The target was a two-component response regulator from Azorhizobium.

Target sequence: MTAPLIAFIDDDPAIGEAIANFFAAYDYEAAVFNDAETFLASTAIDRADCIITDVRLGGMSGLDLLDRLRARPACPPVIVITAFPQDAIRNRALSAGATAFFLKPLPMDELLTSVMQALAKGFDGTQ

Starting minibinder sequence: MSEEERERYRRILLDLLEQLLALNERYGGDPYLRRSIELYLQMLRALSKALEAGELPERVLRKQVRAFRRFIRDVEEEDRRRGRRGGRRRRRA

Structure prediction before any mutation:
């Protein structure tokens, strides 16, 4: 059995390693991508059990990525994060099918709970 | 985890909190470092909640404490690097 894979897409180099280490401590595998295009070209697109994407990316936006992922036959839960507190962004993310939406600075306890809930459908949580 | 181990980790997390707050005060004007420090503060809050709820395996705590210490070390190294370069001017390419 393989550890659940979390894909994290955010162009801010300040947070990627910290996020990966945070989830790794819970025995999740984390793959960090600095843009949507690299994620879409990777094997993680077919392997991810949960996807976390920032809205503002250097290329394709996280909302455009969400639309692409939701158009696929199988799409894992997608959590959208952003530094921008605009209702329009939140409404677009939720309408497009985001499982959850969080503002930065990230509420890590709530984010972790959302990820664990997303993974729990196929996860044996006995430790 | 024993109550003694939980108390030890509680003290460790408080020490990390103090260190992160000091970094935030010193470097909070740097947008890159501020975002990193804020993330680690949020992660520390999550760990403290889990510790008090009795839901956190020691191995998770150990790994996280190691990551926090590494981050703090990295910020201090960046400060030294900036000090070495902070001879008031950028180097020519």
């Amino acid at each position: 059995m393989t550890a659940p894979l979390i894909a994290f897409i955010d162009d801010d180099p300040a947070i990627g390693e910290a996020i990966a280490n945070f989830f790794a401590a819970y025995d999740y595998e984390a793959a960090v991508f600095n843009d949507a295009e690299t994620f879409l070209a990777s094997t993680a697109i077919d392997r991810a059990d949960c996807i976390i994407t920032d809205v503002r990316l250097g290329g394709m936006s996280g909302l455009d990525l969400l639309d692409r992922l939701r158009a696929r036959p199988a799409c894992p839960p997608v959590i959208v994060i952003t530094a921008f507190p605009q209702d329009a962004i939140r409404n677009r993310a939720l309408s497009a099918g985001a499982t959850a939406f969080f503002l930065k600075p990230l509420p890590m306890d709530e984010l972790l709970t959302s990820v664990m809930q997303a993974l729990a459908k196929g996860f044996d949580g006995t430790q | 985890m024993s109550e003694e181990e939980r108390e030890r980790y509680r003290r460790i997390l408080l020490d990390l909190l103090e260190q992160l707050l000091a970094l935030n005060e010193r470097y909070g004007g740097d947008p890159y470092l501020r975002r990193s420090i804020e993330l680690y503060l949020q992660m520390l809050r999550a760990l403290s909640k889990a510790l008090e709820a009795g839901e956190l395996p020691e191995r998770v705590l150990r790994k996280q404490v190691r990551a926090f210490r590494r981050f703090i070390r990295d910020v201090e190294e960046e400060d030294r690097r900036r000090g070495r370069r902070g001879g008031r001017r950028r180097r020519r390419a």

Every structure and outcome described here was computed, and no binding was measured.

The first mutant of the binder combined Arg35→His, Arg59→Ile and Gln64→Glu, and it greatly underperformed the starting design in silico. No reliable complex emerged. Arg35 and Arg59 had formed salt bridges with target Asp12 and Asp27, while Gln64 had hydrogen-bonded to the backbone of target Phe22. Removing positive charge and adding negative charge probably suited these acidic patches poorly. The starting design remained the template, the best design so far.

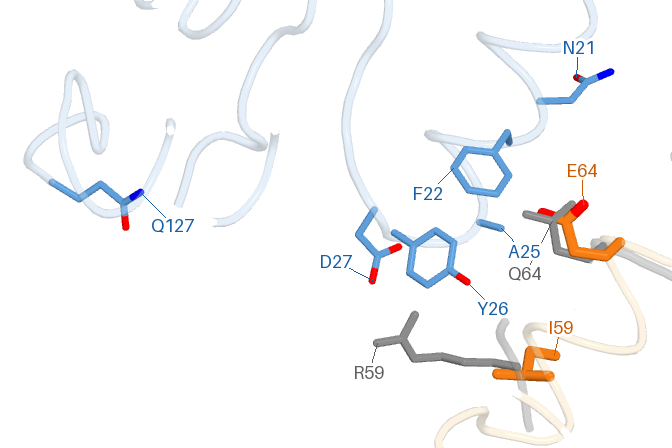
Gln64→Glu and Arg59→Ile near target Phe22, Ala25 and Asp27, with old side chains gray, new ones orange and target residues blue. Dashes in these pictures mark polar contacts in a single prediction; the text follows the consensus of the predictions, so the two can differ.

Glu38→Ser, Ala46→Pro and Arg59→Asn were together computed to be highly unfavorable, leaving the binder's placement uncertain. Ala46, in helix 2, had rested against target Met108 and Asp109, and proline may have distorted that helix. Asparagine also lacked the charge to pair with target Asp27, whereas Glu38 had only grazed target Pro105.

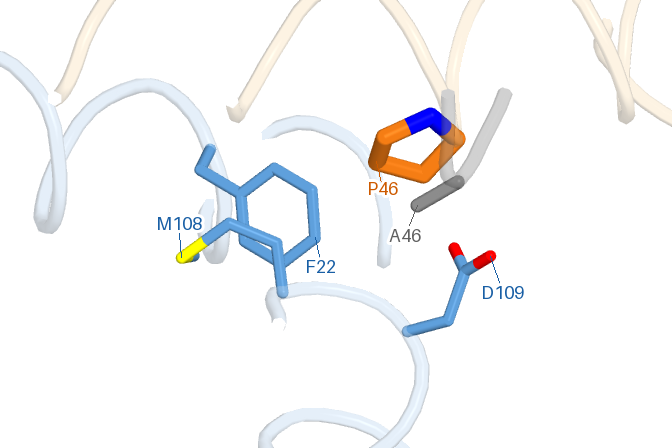
Ala46→Pro beside target Met108 and Asp109.

The single change Met43→Ala fell far below the template in silico, with no dependable binding geometry. From helix 2, methionine had reached target Ala18, Phe22 and Met108. A methyl group presumably left this hydrophobic space unfilled.

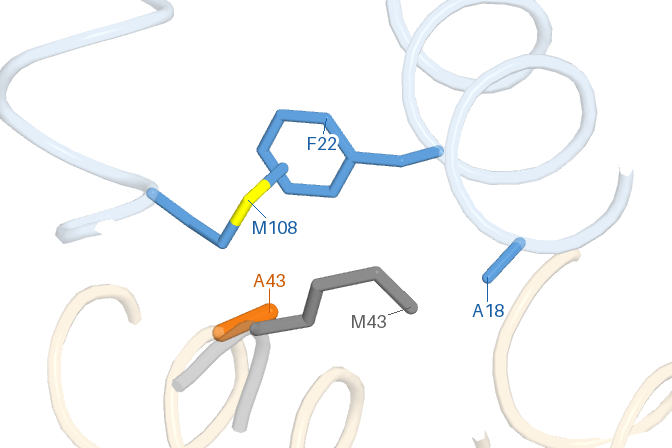
Met43→Ala with target Ala18, Phe22 and Met108.

With Ser36→Leu, the mutant outperformed the template in silico and replaced it. Serine had scarcely reached target Ala14, but leucine lay against it. The added nonpolar contact apparently outweighed the loss of binder Tyr32's contact with target Pro13.

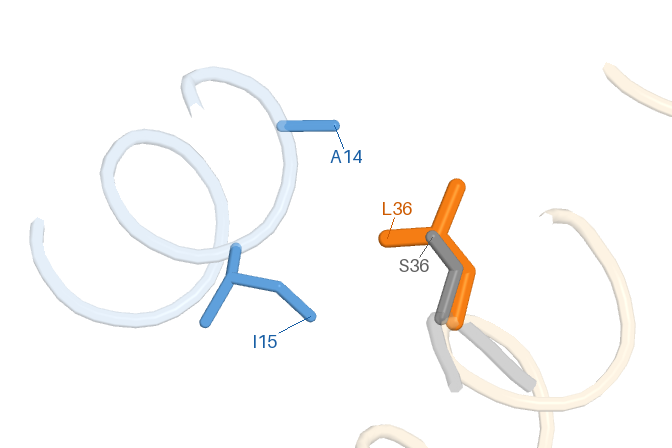
Ser36→Leu beside target Ala14 and Ile15.

The combination of Leu23→Gln, Tyr32→Lys and Ala50→Gln was computed to be favorable and became the template. Ala50 had made no lasting target contact, whereas glutamine leaned on target Tyr26 and hydrogen-bonded to it. Position 32 exchanged packing on target Ala14 for a glancing contact with Asp12, and position 23 stayed off the interface. Gln50 was a plausible contributor, though it was not tested alone.

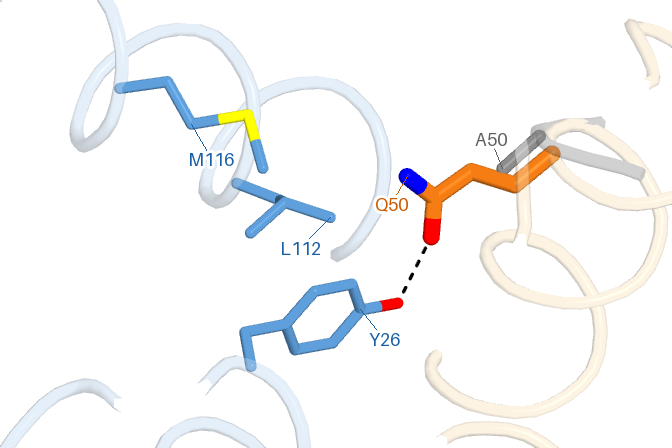
Ala50→Gln near target Tyr26, Leu112 and Met116.

A mutant carrying Met43→Val, Leu47→Tyr and Lys63→Arg underperformed badly in silico and could not be placed reliably. Valine was probably too short to cover target Ala18, Ile19, Phe22 and Met108 as methionine had. Tyrosine may have crowded target Phe22, which Leu47 had touched, while arginine preserved the charge beside target Ala25.

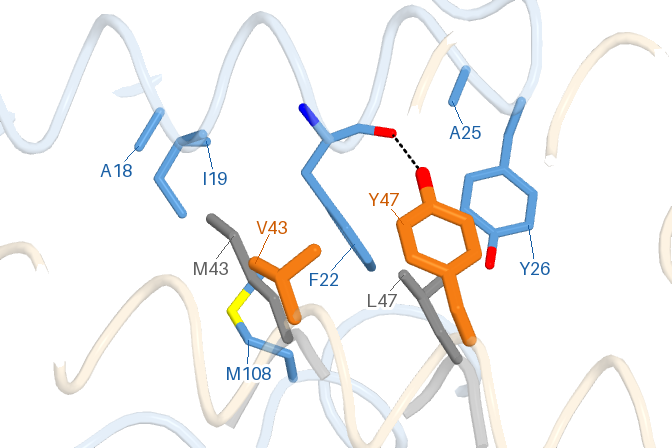
Met43→Val and Leu47→Tyr near target Ile19, Phe22 and Met108.

Leu39→His, Lys49→Leu and Leu56→His proved strongly unfavorable in the calculation, which yielded no convincing complex. Leu39, in helix 2, had nestled among target Ile15, Ile19 and Met108, an unpromising setting for a polar ring. The mutant also gave up Lys49's salt bridge with target Asp109 and altered the loop residue lying against target Tyr26.

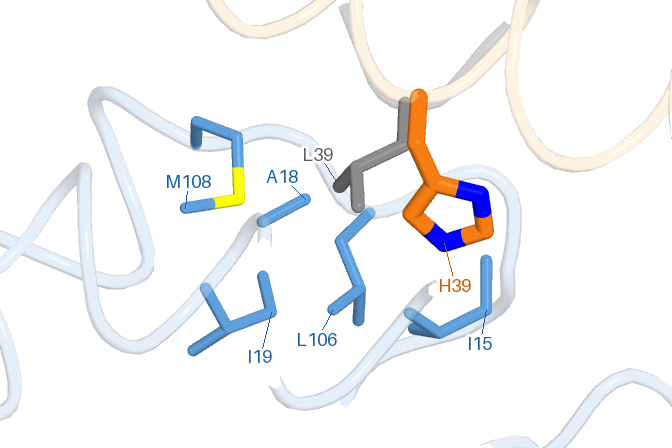
Leu39→His among target Ile15, Ile19 and Met108.

Lys32→Met, Leu47→Glu and Leu56→Met performed about as well as the template in silico and were not retained. Glu47 kept the contact with target Phe22 and hydrogen-bonded to Tyr26, but binder Gln50 left that tyrosine for target Leu112. Met56 only brushed target Tyr26, and Met32 lost the faint contact with target Asp12. Gains and losses seemingly balanced.

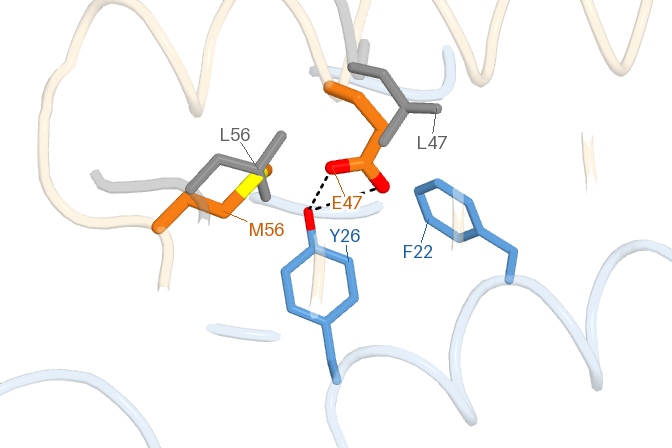
Leu47→Glu and Leu56→Met beside target Phe22 and Tyr26.

The set Leu39→Met, Gln50→Ile and Lys63→Glu was computed to be very unfavorable, with no trustworthy pose. Methionine kept position 39 hydrophobic but altered its shape. Isoleucine could not reproduce Gln50's hydrogen bond to target Tyr26, and glutamate at position 63, beside target Ala25, may have repelled nearby Asp27.

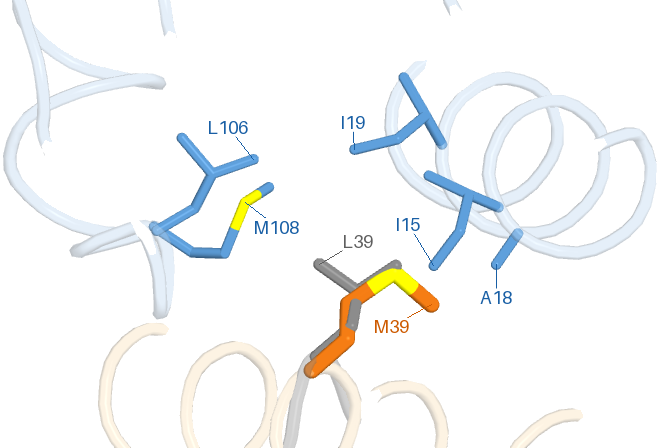
Leu39→Met overlaid on the template's pose, with target Ile15, Ile19 and Met108.

When Gln42→Leu, Met43→Val and Gln64→Glu were combined, the mutant underperformed severely in silico and had no well-defined placement. Gln42 had lain against target Leu106 and Met108. Its neighbor at position 43 was again shortened, and glutamate could not donate a hydrogen bond to the backbone of target Phe22 as Gln64 had. The effects could not be separated.

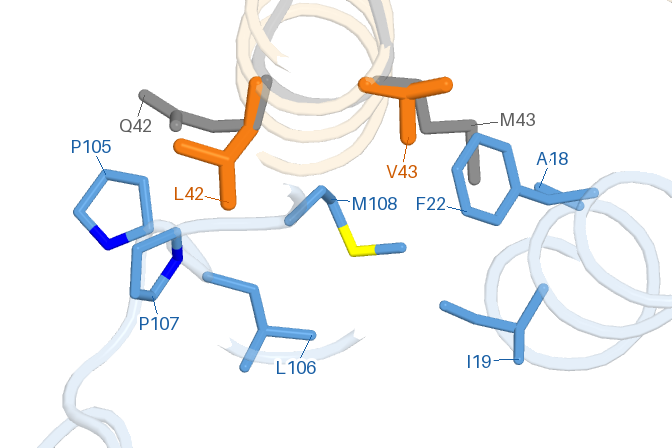
Met43→Val and Gln42→Leu overlaid on the template's pose, near target Phe22, Leu106 and Met108.

Ala22→Asp, Leu47→Val and Gln64→His together outperformed the template in silico and were carried forward. In helix 3, His64 kept glutamine's packing against target Phe22 and Ala25, and traded the backbone hydrogen bond for packing and hydrogen bonding with Tyr26. A polar ring plausibly suited these aromatic neighbors. Val47 touched the target only lightly, binder Leu56 lost its contact with target Tyr26, and binder Asp22 lay outside the interface.

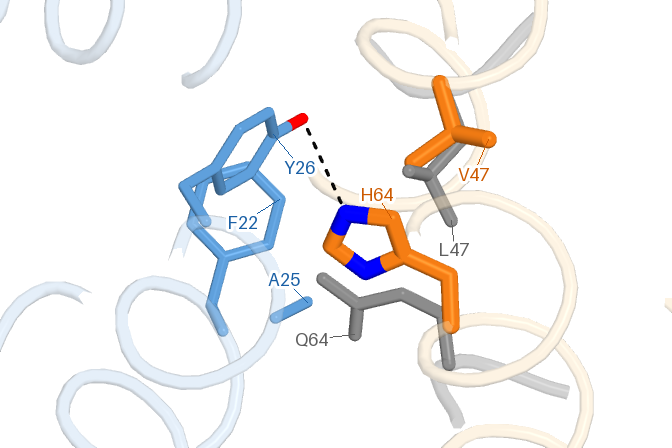
Gln64→His and Leu47→Val with target Phe22, Ala25 and Tyr26.

Leu39→Phe, Val60→Ala and Lys63→Phe came out markedly unfavorable in the computation, and the binding mode became uncertain. Phenylalanine may have been too bulky for the space among target Ile15, Ile19 and Met108. Alanine offered less surface than Val60 to target Ala25 and Tyr26, and Phe63 could not maintain lysine's salt bridge with target Asp27.

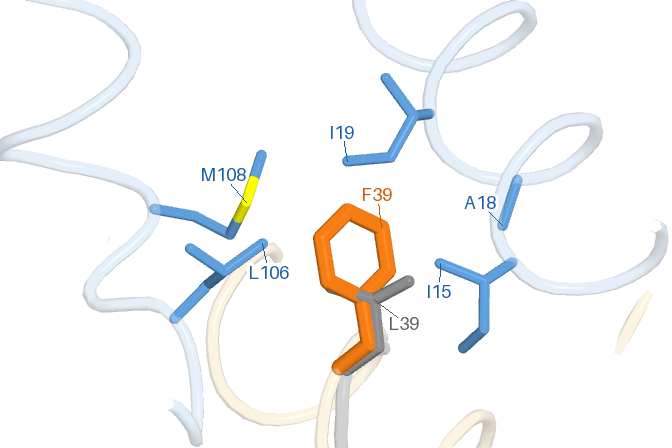
Leu39→Phe overlaid on the template's pose, among target Ile15, Ile19 and Met108.

Lys32→Gly made little difference in silico, so the template stood. Lysine had merely skimmed target Asp12, and glycine made no lasting contact, suggesting that this side chain contributed little.

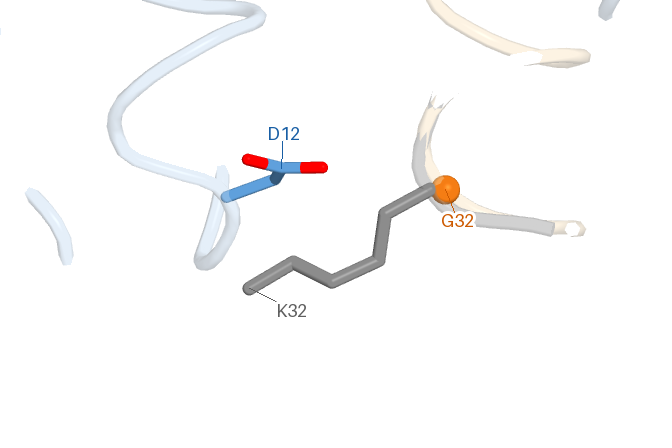
Lys32→Gly near target Asp12.

The mutant with Leu39→Ile, Gln50→Ala and His64→Leu underperformed by a wide margin in silico. Ile39 kept target Ile15 but lost Ile19 and Met108, suggesting that branching mattered even between isomers. Ala50 no longer reached target Tyr26, and Leu64 preserved histidine's packing without its hydrogen bond. Binder Leu56 regained contact with that tyrosine, evidently without compensating.

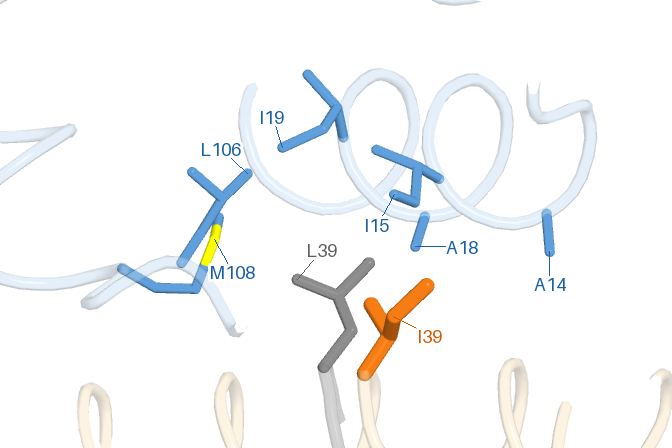
Leu39→Ile with target Ile15, Ile19 and Met108.

For Leu39→Lys, Tyr40→Arg and Arg59→Asn, the computed effect was sharply unfavorable, and no credible complex formed. Charged side chains replaced the residues that had covered nonpolar target Ile15, Ala18, Ile19 and Met108, where burying a charge was likely costly. Position 59 also lost the means to pair with target Asp27.

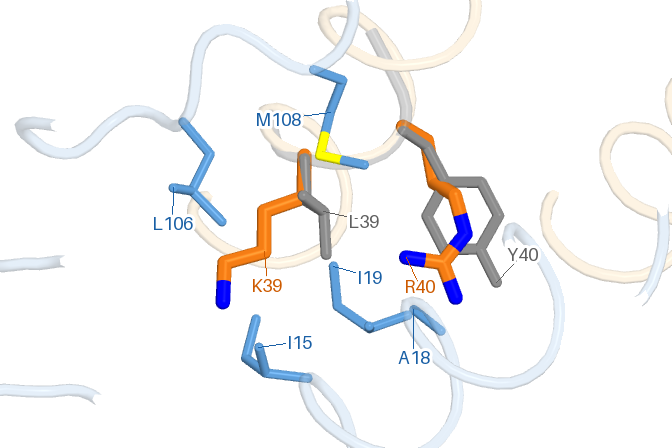
Leu39→Lys and Tyr40→Arg overlaid on the template's pose, near target Ile15, Ala18 and Ile19.

Arg34→Ala, Leu61→Ala and Ala67→Asn were computed to be favorable, giving a new template. None of the original residues had engaged the target steadily, nor did the new alanines. Asn67, in helix 3, hydrogen-bonded to the backbone of target Asn21, and binder Glu38 settled against target Pro105. These additions may have explained the gain, although no change was isolated.

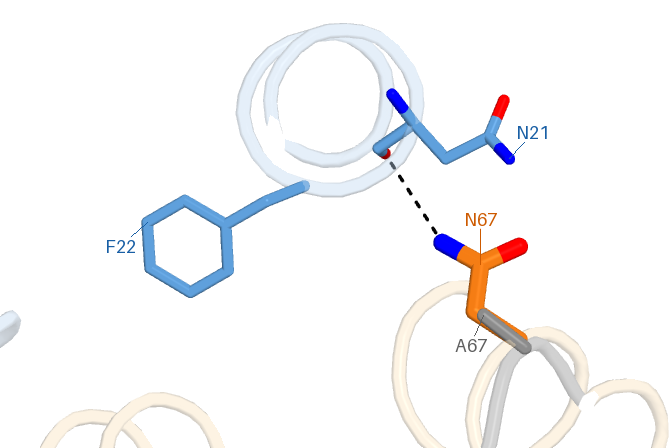
Ala67→Asn beside target Asn21 and Phe22.

Met43→Val, Val47→Met and Lys63→Val underperformed the template in silico. Val43 held target Phe22 and Met108 but lost Ala18 and Ile19, Met47 made no steady contact, and Val63 kept target Ala25 without the salt bridge to Asp27. Elsewhere, binder Arg35 gained a salt bridge with target Asp12, while binder Arg45 lost its bridge with target Asp109. The thinner hydrophobic packing probably contributed to the decline.

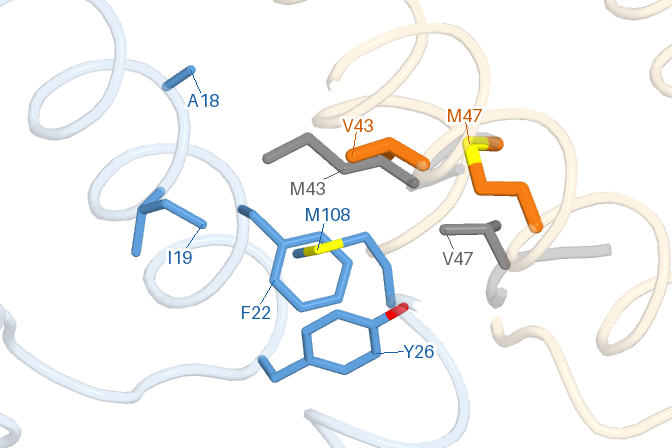
Met43→Val and Val47→Met near target Ala18, Ile19, Phe22 and Met108.

The best design was therefore the template that introduced Asn67, which far outperformed the start in silico and had a confidently predicted interface. It carried Ala22→Asp, Leu23→Gln, Tyr32→Lys, Arg34→Ala, Ser36→Leu, Leu47→Val, Ala50→Gln, Leu61→Ala, Gln64→His and Ala67→Asn.

Final sequence: MSEEERERYRRILLDLLEQLLDQNERYGGDPKLARLIELYLQMLRAVSKQLEAGELPERVARKHVRNFRRFIRDVEEEDRRRGRRGGRRRRRA

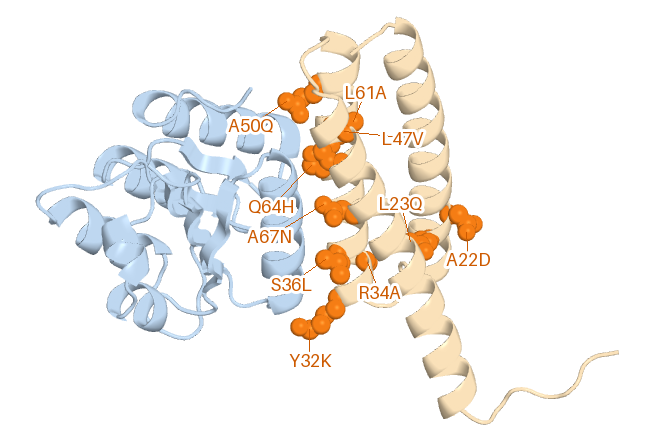
The final complex, with the target pale blue, the binder pale orange and side chains that differ from the start as orange spheres.

Overall, the predictions favored a closely fitted hydrophobic center on binder helix 2. Long, flexible Met43 spanned target Ala18, Ile19, Phe22 and Met108, Leu39 fitted among target Ile15, Ile19 and Met108, and Leu36 extended the patch over target Ala14. Tyr40, Ala46 and Val60 supplied further packing. Only positions 36 and 43 had their importance shown by single changes, although every mutant replacing Leu39 fared much worse.

Around this center, the predictions favored hydrogen-bonding side chains, with Gln50 and His64 at target Tyr26 and Asn67 at the backbone of target Asn21. Positive charges suited the acidic edges, with Arg45 and Lys49 facing target Asp109, and Arg59 and Lys63 facing target Asp27. The changes to avoid, judged mostly from combined mutants, were shortening Met43, altering the shape or polarity of Leu39, placing proline in helix 2, stripping away the hydrogen bonds to target Tyr26, and removing or reversing positive charge near target Asp27 and Asp109.